# Antibody Fv substitutions against Burkholderiales cytochrome c

Target, cytochrome c from Burkholderiales: MPRFRLRTVRWYGIVLGGGALLLPCAFAQAQTPDPAQLAEGKLLFQKQANPACATCHTLKDAGSTGAIGPNLDDTGPSKDDIRGVLHSGLGAMPQFDDHLSKDQIDALVNYVFWATHPH

Starting Fv, numbered sequentially along each chain: VH: EVQLVQSGAEVKKPGSSVKVSCKASGYTSRIYGDSWVRQAPGQGLEWMGVIDPLFRTTNYAQKFQGRVTITADESTSTAYMELSSLRSEDTAVYYCAREIASGGTSKIYWGQGTLVTVSS VL: NFMLTQPHSVSESPGKTVTISCTRSSGSITDQPVQWYQQRPGSAPTTVIYENSKRMSGVPDRFSGSIDSSSNSASLTISGLKTEDEADYYCQSVDFYSNSMVFGGGTKLTVL

The predicted pose of the binder on its target:
Amino acid sequence: MPRFRLRTVRWYGIVLGGGALLLPCAFAQAQTPDPAQLAEGKLLFQKQANPACATCHTLKDAGSTGAIGPNLDDTGPSKDDIRGVLHSGLGAMPQFDDHLSKDQIDALVNYVFWATHPH
Amino acid sequence: EVQLVQSGAEVKKPGSSVKVSCKASGYTSRIYGDSWVRQAPGQGLEWMGVIDPLFRTTNYAQKFQGRVTITADESTSTAYMELSSLRSEDTAVYYCAREIASGGTSKIYWGQGTLVTVSS
Amino acid sequence: NFMLTQPHSVSESPGKTVTISCTRSSGSITDQPVQWYQQRPGSAPTTVIYENSKRMSGVPDRFSGSIDSSSNSASLTISGLKTEDEADYYCQSVDFYSNSMVFGGGTKLTVL
């Protein structure tokens, strides 16, 4: 379908040039929070991950007050750091790659980052 | 290869403090925990506490709460353990044990140990 | 916290096999990964097994680790014993609630 639309626009849009020059797809790379992904990450954090992240971590947006692990509001971790610790574990925190899908990991990473940084 | 190098042996008087260092090299991960473990002569391994520098957390064994302080300098990959109000029963070899999380796994590496002798 | 119980000592002849047990007192042995450390006389501990059964780099494949959930224990097995294997061996796990290392009492292996 996309190819069909592009084909009809572009004869030479080429001749007219303008359409091809716009390359609007390049502008679509802006970071836009996906509300459905954030909601999925929040639910995983609160309840659905095993163990639930909220059991051990304080995160104000999630309403959690767990004190076994780091207070995430205080640490403001980067996406790479969140993903790294979910991947490898550290100390008492287990790795999660064995029982969460890649999409669930992405949702958690994006939610925790969003919840701990200005938005 | 990962290497942990600790500061040299110390002789201390009761009531004083000691600060032992542990410098790591041979890895690049920012995700690690540095535990301090001591071993009195002829005894087993006794955990004292841990610092996770990236997450700015510390946990201390109840026995040492109030006497031990664990800190880290990430720029030099160095952790420190300070034990205050030393007693003769604090005579031990002090080890750093560093858990390094990388590549989907975490592994623990040990420093060579630092003998601290507390004598009157 | 829980305790990890190891036999105080074991001995066996060169070429034979020994198994060192590590029994957890409360909670499940499967709750947290188990490590095994070797400490030769006068030396620092070194990791031989991590994550229950994985060997550290450079550790001979005659060292193996295992978990038995029915007896709530971990085991270190050393086959083809050599005199250089004479050392103290410690198991270790983590207490989830305090993020602390928990060590077994240690086992002295003598190779006769």
């Amino acid at each position: 379908m996309p190819r069909f639309r592009l084909r009809t626009v572009r004869w030479y849009g080429i001749v007219l040039g303008g359409g091809a020059l716009l390359l609007p797809c390049a502008f679509a790379q802006a970071q836009t929070p996906d509300p459905a992904q954030l909601a999925e990450g929040k639910l995983l954090f609160q309840k659905q991950a095993n163990p639930a992240c909220a059991t051990c971590h304080t995160l104000k947006d999630a309403g959690s007050t767990g004190a076994i692990g780091p207070n995430l509001d205080d640490t403001g971790p980067s996406k790479d750091d969140i993903r790294g610790v979910l991947h490898s574990g550290l100390g008492a925190m287990p790795q999660f790659d064995d029982h969460l899908s890649k999409d669930q990991i992405d949702a958690l990473v994006n939610y925790v980052f969003w919840a701990t940084h200005p938005h | 290869e990962v290497q942990l190098v600790q500061s040299g042996a110390e002789v201390k008087k009761p009531g004083s403090s000691v600060k032992v260092s542990c410098k790591a090299s041979g890895y690049t991960s920012r995700i690690y925990g540095d535990s301090w473990v001591r071993q009195a002569p002829g005894q087993g391994l006794e955990w004292m506490g841990v610092i996770d520098p990236l997450f700015r957390t510390t946990n201390y064994a109840q026995k040492f709460q109030g006497r031990v302080t664990i800190t880290a300098d990430e720029s030099t990959s160095t952790a420190y353990m300070e034990l205050s109000s030393l007693r003769s029963e604090d005579t031990a070899v002090y080890y750093c044990a560093r858990e390094i999380a990388s590549g989907g796994t975490s592994k623990i590496y040990w420093g060579q140990g630092t003998l601290v002798t507390v004598s009157s | 916290n829980f305790m990890l119980t190891q036999p105080h000592s074991v001995s066996e002849s060169p070429g034979k096999t020994v198994t060192i047990s590590c029994t957890r007192s409360s909670g499940s042995i499967t709750d947290q990964p188990v490590q095994w450390y070797q400490q030769r006389p006068g030396s620092a501990p070194t990791t031989v097994i991590y994550e229950n059964s994985k060997r550290m780099s450079g550790v001979p494949d005659r060292f193996s680790g295992s978990i038995d959930s029915s007896s709530n224990s971990a085991s270190l097995t050393i086959s083809g014993l050599k005199t250089e294997d004479e050392a103290d061996y410690y198991c270790q796990s983590v207490d989830f609630y305090s993020n602390s290392m928990v060590f077994g009492g240690g086992t002295k292996l003598t190779v006769l």

All structures and binding outcomes here are computed predictions, not laboratory measurements.

## Tyrosine in place of heavy Ile31 and of light Phe96

The candidate with tyrosine at both positions looks, in the prediction, like a far worse binder than the starting design, which remains the incumbent. Heavy Ile31 originally rests against target Gly84, Val85 and Leu90, and light Phe96 against target Cys56. With the tyrosines, the Fv cannot be placed reliably on the target. Added bulk or polarity may be responsible, but neither substitution can be singled out.

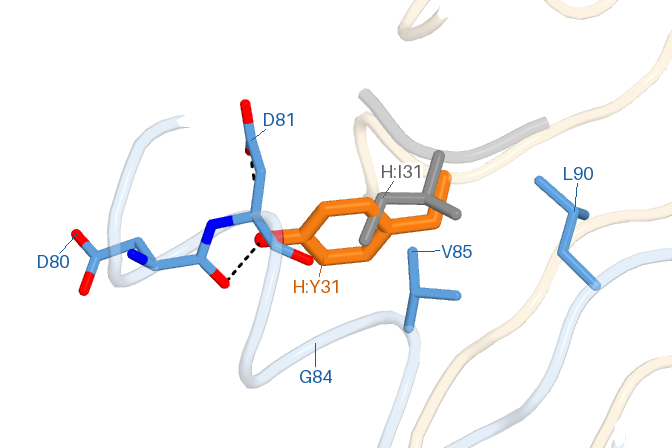
Tyrosine in place of heavy Ile31 near target Gly84, Val85 and Leu90, with the old side chain gray, the new one orange and target residues blue. These views use one predicted model apiece and draw its polar contacts as dashes; the description keeps to bonds found in a majority of the models.

## Leucine in place of light Gln32

This substitution seems to help predicted binding, and the candidate becomes the incumbent. The glutamine forms a hydrogen bond to the backbone of target Ala92, whereas leucine lies against both Ala92 and Pro94. Those two side chains are nonpolar, so covering them is plausibly worth more than the hydrogen bond.

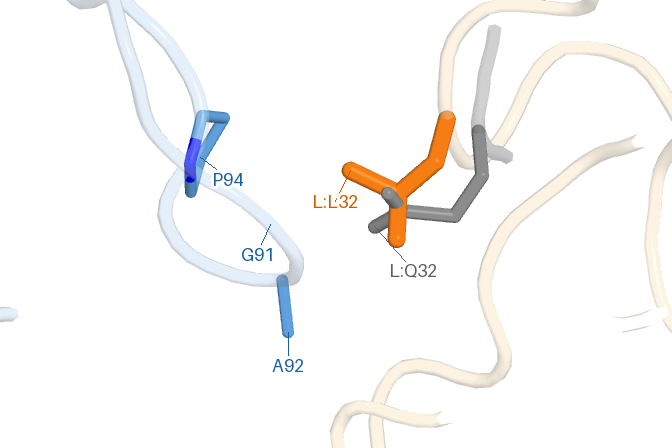
Leucine in place of light Gln32, with target Gly91, Ala92 and Pro94.

## Isoleucine in place of light Val94

Putting isoleucine here should make predicted binding no different, so the incumbent stays. Both residues sit against target Gly91 and Ala92, and the extra carbon reaches no new partner.

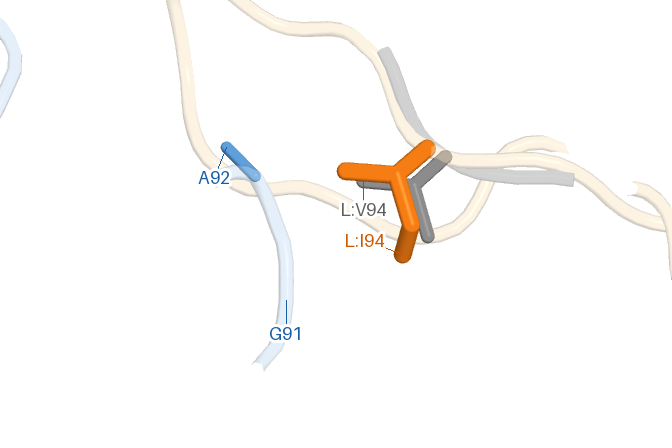
Isoleucine in place of light Val94, with target Gly91 and Ala92.

## Alanine in place of heavy Ser102

From what the model says, alanine here likely has no effect on binding, and it is not kept. Either side chain only grazes target Ser88, which suggests that the serine hydroxyl on the heavy chain contributes little.

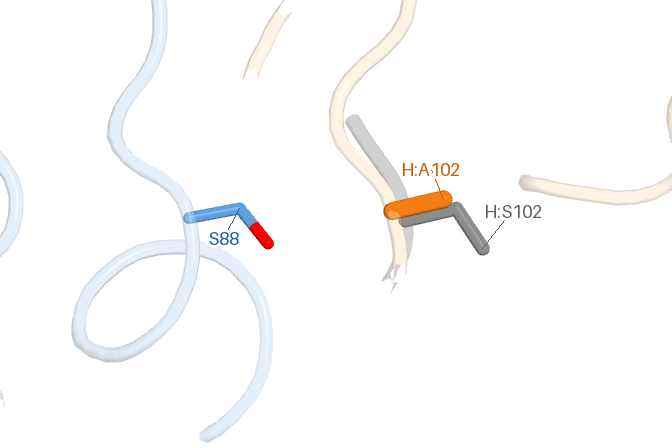
Alanine in place of heavy Ser102, with target Ser88.

## Isoleucine in place of heavy Gly33, tryptophan in place of light Val94

The predicted outcome of this pair is a gain in binding, and both substitutions join the incumbent. Heavy Gly33 hardly reaches target Leu90, while isoleucine supplies a hydrophobic side chain that meets it. Light Trp94 covers target Gly91 and Ala92, as valine does. Elsewhere, heavy Phe55 gains target Leu72, Thr75 and Pro77, and light Asn99 loses its hydrogen bond and packing with target Ala92. Fuller nonpolar packing may explain the gain, though the share of each substitution is unknown.

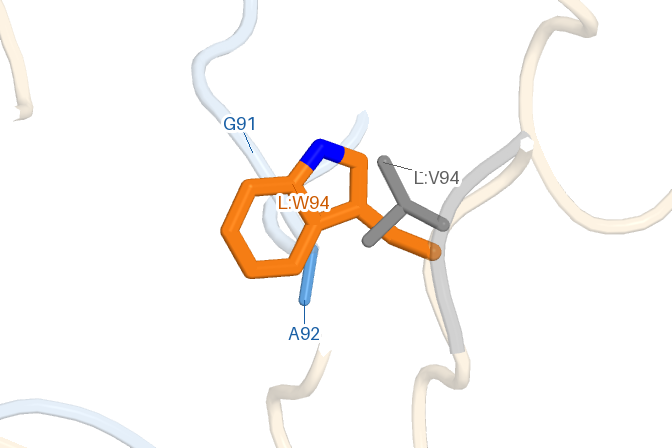
Tryptophan in place of light Val94, with target Gly91 and Ala92.

## Aspartate in place of heavy Gly104

As modelled, the aspartate candidate looks like a worse binder than the incumbent and is dropped. The glycine backbone forms hydrogen bonds with target His87, Ser88 and Gln95. Aspartate adds packing against His87 but gives up the bond to Ser88. This part of CDR-H3 may need glycine's backbone freedom, or may accommodate a charge poorly.

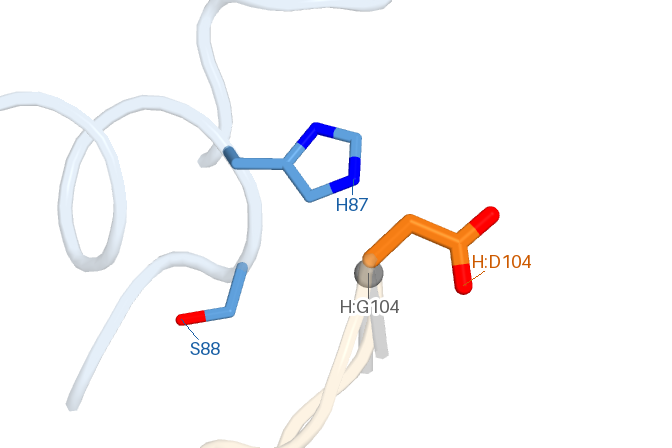
Aspartate in place of heavy Gly104, with target His87 and Ser88.

## Valine in place of light Leu32

The change to valine seems to hurt predicted binding, so leucine stays. Leucine covers target Ala92 and Pro94, while valine merely brushes Gly91 and Ala92. Both are hydrophobic, so the shorter reach is the likely problem.

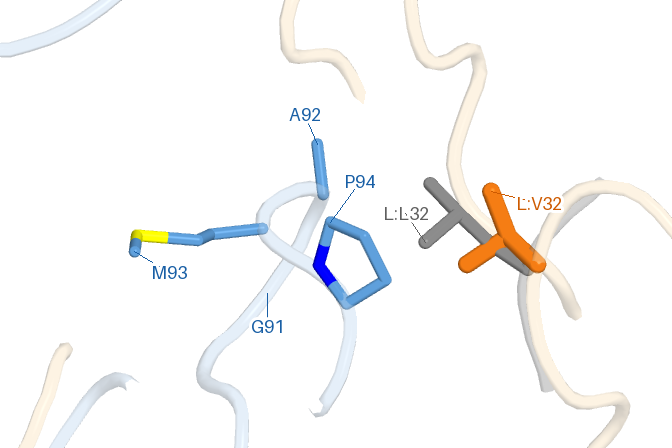
Valine in place of light Leu32, with target Gly91 through Pro94.

## Glycine in place of heavy Thr105

Introducing glycine here is expected to make binding weaker, and the incumbent stands. Neither residue has much contact with target Ser88, but the surroundings shift. Heavy Gly104 loses its backbone bonds to target His87 and Ser88, and heavy Phe55 leaves target Leu72. New contacts (heavy Gly103 with target His87, light Glu51 with target Gln95, heavy Ile31 with target Asp81) apparently do not compensate. Threonine may help hold the loop in shape.

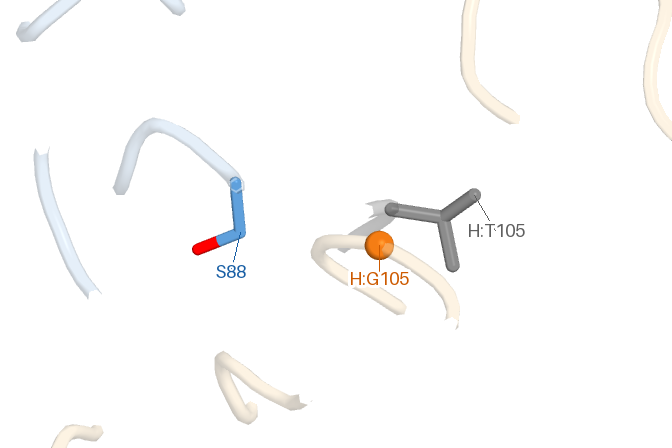
Glycine in place of heavy Thr105, with target Ser88.

## Valine in place of heavy Asp52

According to the model, this valine likely diminishes binding, and it is set aside. The aspartate only skims target Leu90, and valine makes no consistent target contact. Heavy Ile31 gains Leu90, but heavy Phe55 loses target Leu72 and Val85, and heavy Gly104 loses its bond to target Gln95. The aspartate may act indirectly, by supporting the CDR-H2 loop that carries Phe55.

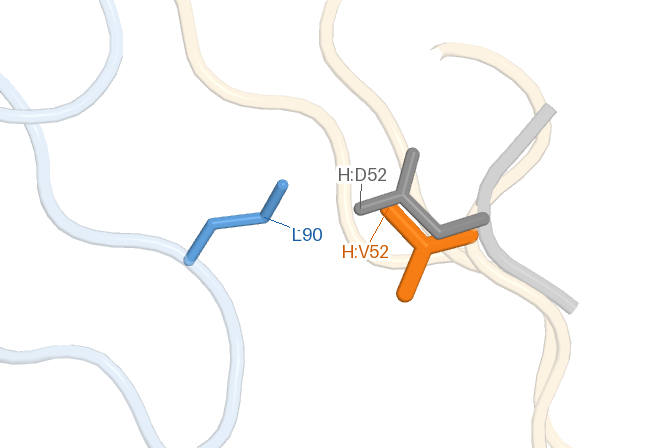
Valine in place of heavy Asp52, with target Leu90.

## Asparagine in place of light Leu32

The computed outcome of asparagine here is a loss of binding, so the incumbent keeps leucine. Like the original glutamine, asparagine forms a hydrogen bond to the backbone of target Ala92, without leucine's packing against Ala92 and Pro94. Heavy Phe55 also loses target Leu72. Both amides trail leucine, which points to a preference for nonpolar contact.

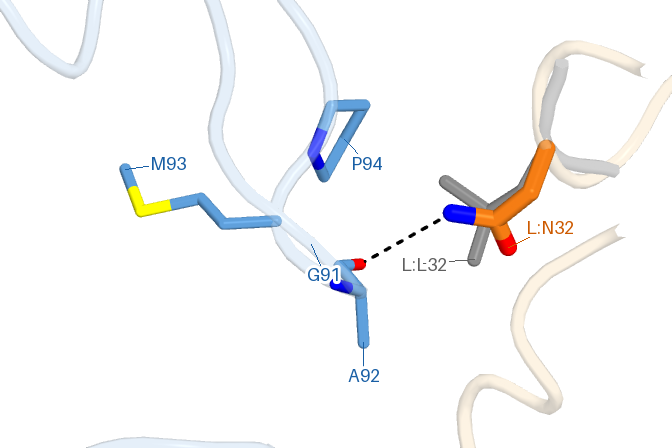
Asparagine in place of light Leu32, with target Gly91 through Pro94.

## Methionine in place of heavy Glu99, isoleucine in place of light Leu32

In the prediction, this candidate looks like a far worse binder than the incumbent, and neither substitution is kept. Methionine preserves the glutamate's contact with target Leu90 but not its hydrogen bond to the Gly91 backbone. Isoleucine, branched close to the backbone like valine, loses target Pro94 and only grazes Gly91 and Ala92. Heavy Ser106 gains bonds to the backbone of target Ser88 and Gly89, while heavy Phe55 loses target Val85. Either substitution, or both, could account for the decline.

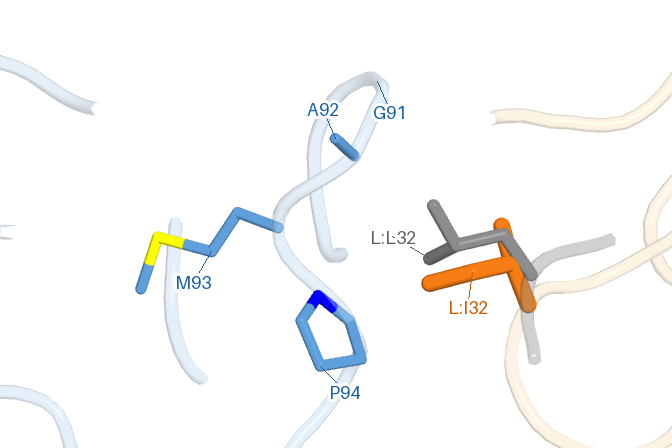
Isoleucine in place of light Leu32, with target Gly91 through Pro94.

## Leucine in place of heavy Ala101

This substitution seems to hurt predicted binding badly, leaving the incumbent unchanged. Alanine lightly touches target Ser88, Gly89 and Leu90. Leucine reaches target Gly84 and Val85, and heavy Ile31 trades Gly84 for target Asp81. Meanwhile, Asp81 loses both its salt bridge with heavy Arg30 and its contact with heavy Leu54. The larger side chain probably crowds its neighbors out of position.

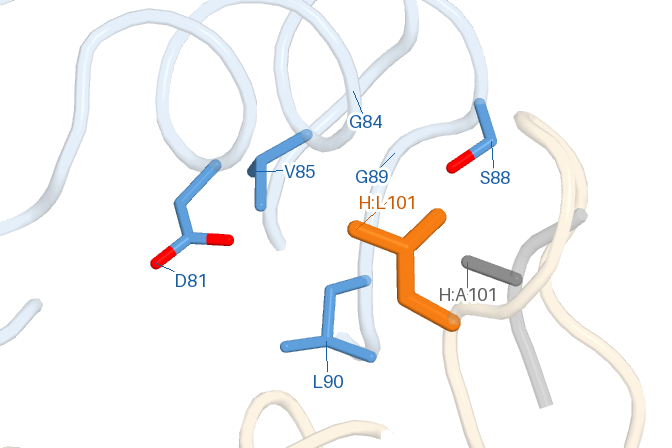
Leucine in place of heavy Ala101, with target Asp81, Gly84, Val85 and Ser88 through Leu90.

## Phenylalanine in place of heavy Thr57

Adding phenylalanine here should make predicted binding tighter, and this candidate becomes the incumbent. Threonine meets only target Pro70, whereas the ring spans Ile68, Gly69 and Pro70. A flat aromatic face plausibly suits this loop, where glycine leaves the backbone exposed between two nonpolar residues. Heavy Ile31 also gains target Asp81. The improvement comes even though heavy Phe55 loses target Val85 and heavy Gly104 loses its bond to target Gln95.

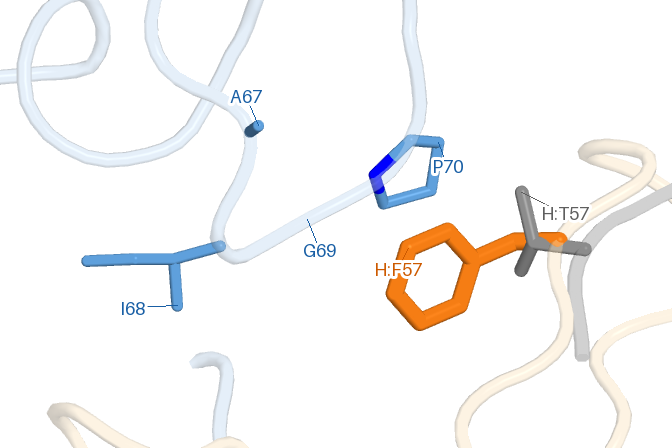
Phenylalanine in place of heavy Thr57, with target Ala67 through Pro70.

## Histidine in place of heavy Phe55, leucine in place of heavy Ala101

From what the model says, this pair likely diminishes binding, and it is not carried forward. The smaller, more polar histidine keeps target Pro70 and Thr75 but loses Leu72 and Pro77. Leucine presses against target Gly84, Val85 and Ser88, and light Phe96 gains target Pro94. As with this leucine alone, heavy Arg30 and Leu54 part from target Asp81, and heavy Ile31 from Gly84. That repetition implicates the leucine and leaves the effect of histidine unresolved.

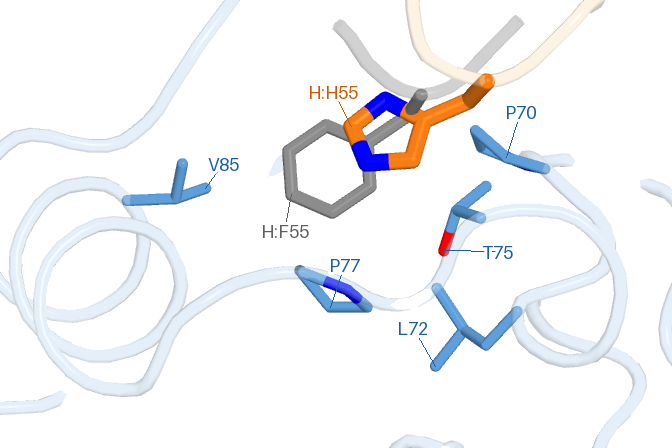
Histidine in place of heavy Phe55, with target Pro70, Leu72, Thr75 and Pro77.

## Arginine in place of heavy Glu99

The predicted outcome of arginine here is a large loss of binding, so glutamate stays. Arginine lies against target Leu90 and Gly91 but lacks the hydrogen bond to the Gly91 backbone. Bonds from heavy Arg56 to target Asp74 and from heavy Thr105 to target Ser88 also disappear, although heavy Ser106 bonds to target Ser88 and Gly89 and heavy Phe55 regains target Val85. Together with the methionine candidate, this suggests a need for a good hydrogen bond acceptor, which a carboxylate provides.

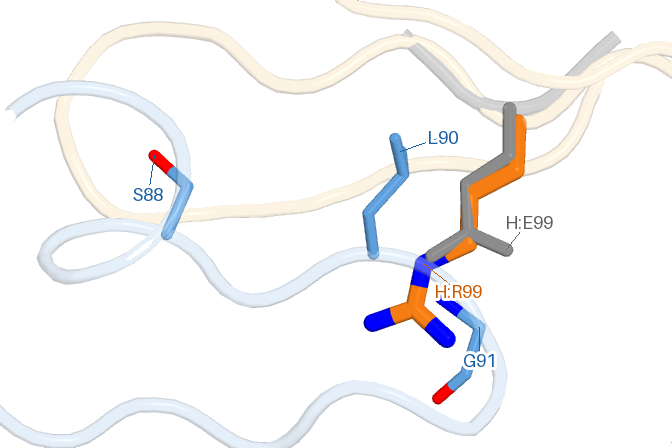
Arginine in place of heavy Glu99, with target Ser88, Leu90 and Gly91.

## Arginine in place of light Tyr97

As modelled, this candidate looks like neither a better nor a worse binder than the incumbent, which is retained. Both side chains make only glancing contact with target Ile68. Neighboring light Phe96 loses target Pro51 and Cys56 at no evident cost, so this edge of the interface may matter little.

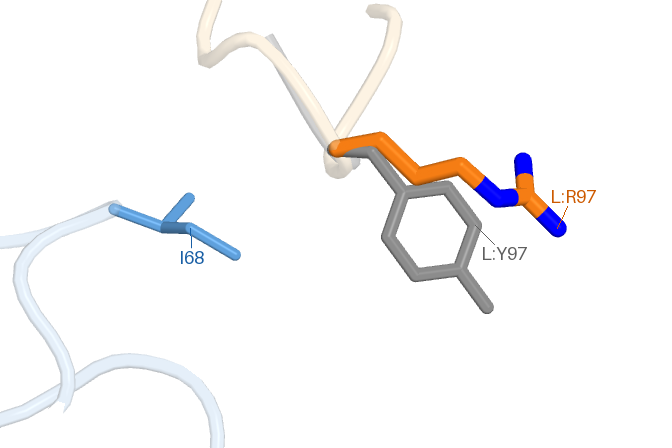
Arginine in place of light Tyr97, with target Ile68.

## Valine in place of heavy Ala101 and of light Phe96

Together, the two valines seem to hurt predicted binding, and neither is adopted. Heavy Val101 settles against target Leu90, while light Val96 gives up target Pro51 and Cys56 and just brushes Ile68 and Ala92. Once again, heavy Arg30 and Leu54 lose target Asp81, and heavy Ile31 loses target Gly84. This fits crowding at heavy position 101, although a cost from the light substitution cannot be excluded.

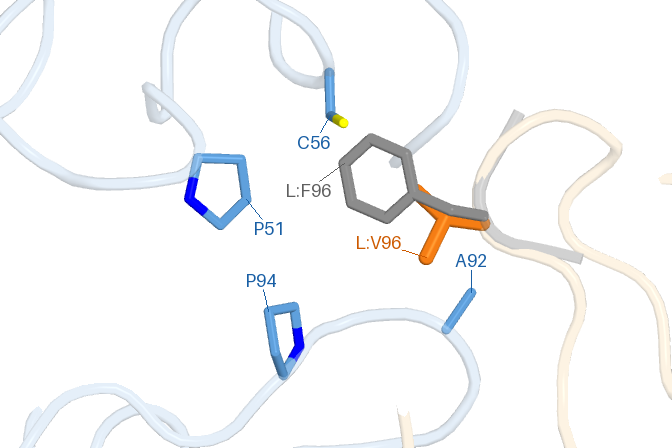
Valine in place of light Phe96, with target Pro51, Cys56, Ala92 and Pro94.

## The resulting design

The best design carries leucine in place of light Gln32, tryptophan in place of light Val94, isoleucine in place of heavy Gly33 and phenylalanine in place of heavy Thr57. It is predicted to bind far better than the starting Fv, and its interface is modelled with confidence.

Final Fv: VH: EVQLVQSGAEVKKPGSSVKVSCKASGYTSRIYIDSWVRQAPGQGLEWMGVIDPLFRFTNYAQKFQGRVTITADESTSTAYMELSSLRSEDTAVYYCAREIASGGTSKIYWGQGTLVTVSS VL: NFMLTQPHSVSESPGKTVTISCTRSSGSITDLPVQWYQQRPGSAPTTVIYENSKRMSGVPDRFSGSIDSSSNSASLTISGLKTEDEADYYCQSWDFYSNSMVFGGGTKLTVL

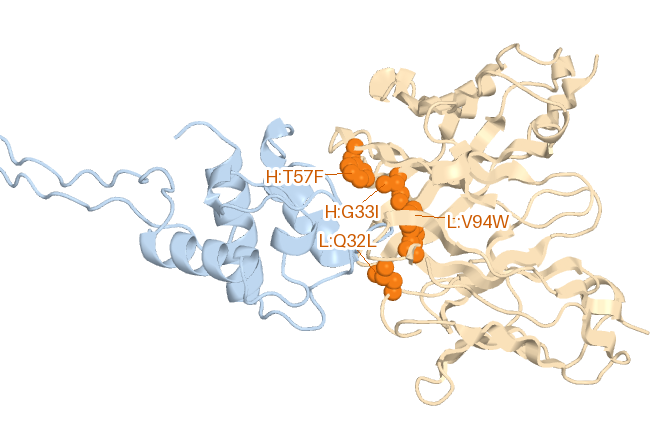
The whole final complex, with the target pale blue, the binder pale orange and the side chains that differ from the start as orange spheres.

## What this target wants from a binder

The predictions favor nonpolar side chains fitted to two target loops. Along target Leu90 to Pro94, light position 32 does best with leucine, ahead of both amides and the shorter valine. Heavy Ile33 and light Trp94 are favored as a pair on the same stretch. Around target Ile68 to Pro70, heavy position 57 prefers phenylalanine to threonine, and heavy Phe55 extends the aromatic cover toward target Pro77.

The polar contacts to preserve are heavy Glu99 with the target Gly91 backbone, the heavy Gly104 backbone with target His87 and Ser88, and probably the salt bridge between heavy Arg30 and target Asp81. Heavy Asp52 and Thr105 also appear worth keeping, perhaps for loop shape. Heavy position 102 tolerates alanine and light position 97 tolerates arginine, both without predicted benefit.

The predictions argue against enlarging heavy Ala101, reversing the charge of heavy Glu99, putting aspartate in place of heavy Gly104, or combining tyrosines at heavy position 31 and light position 96. They favor added hydrophobic bulk where it reaches nonpolar target surface and leaves the main polar contacts intact.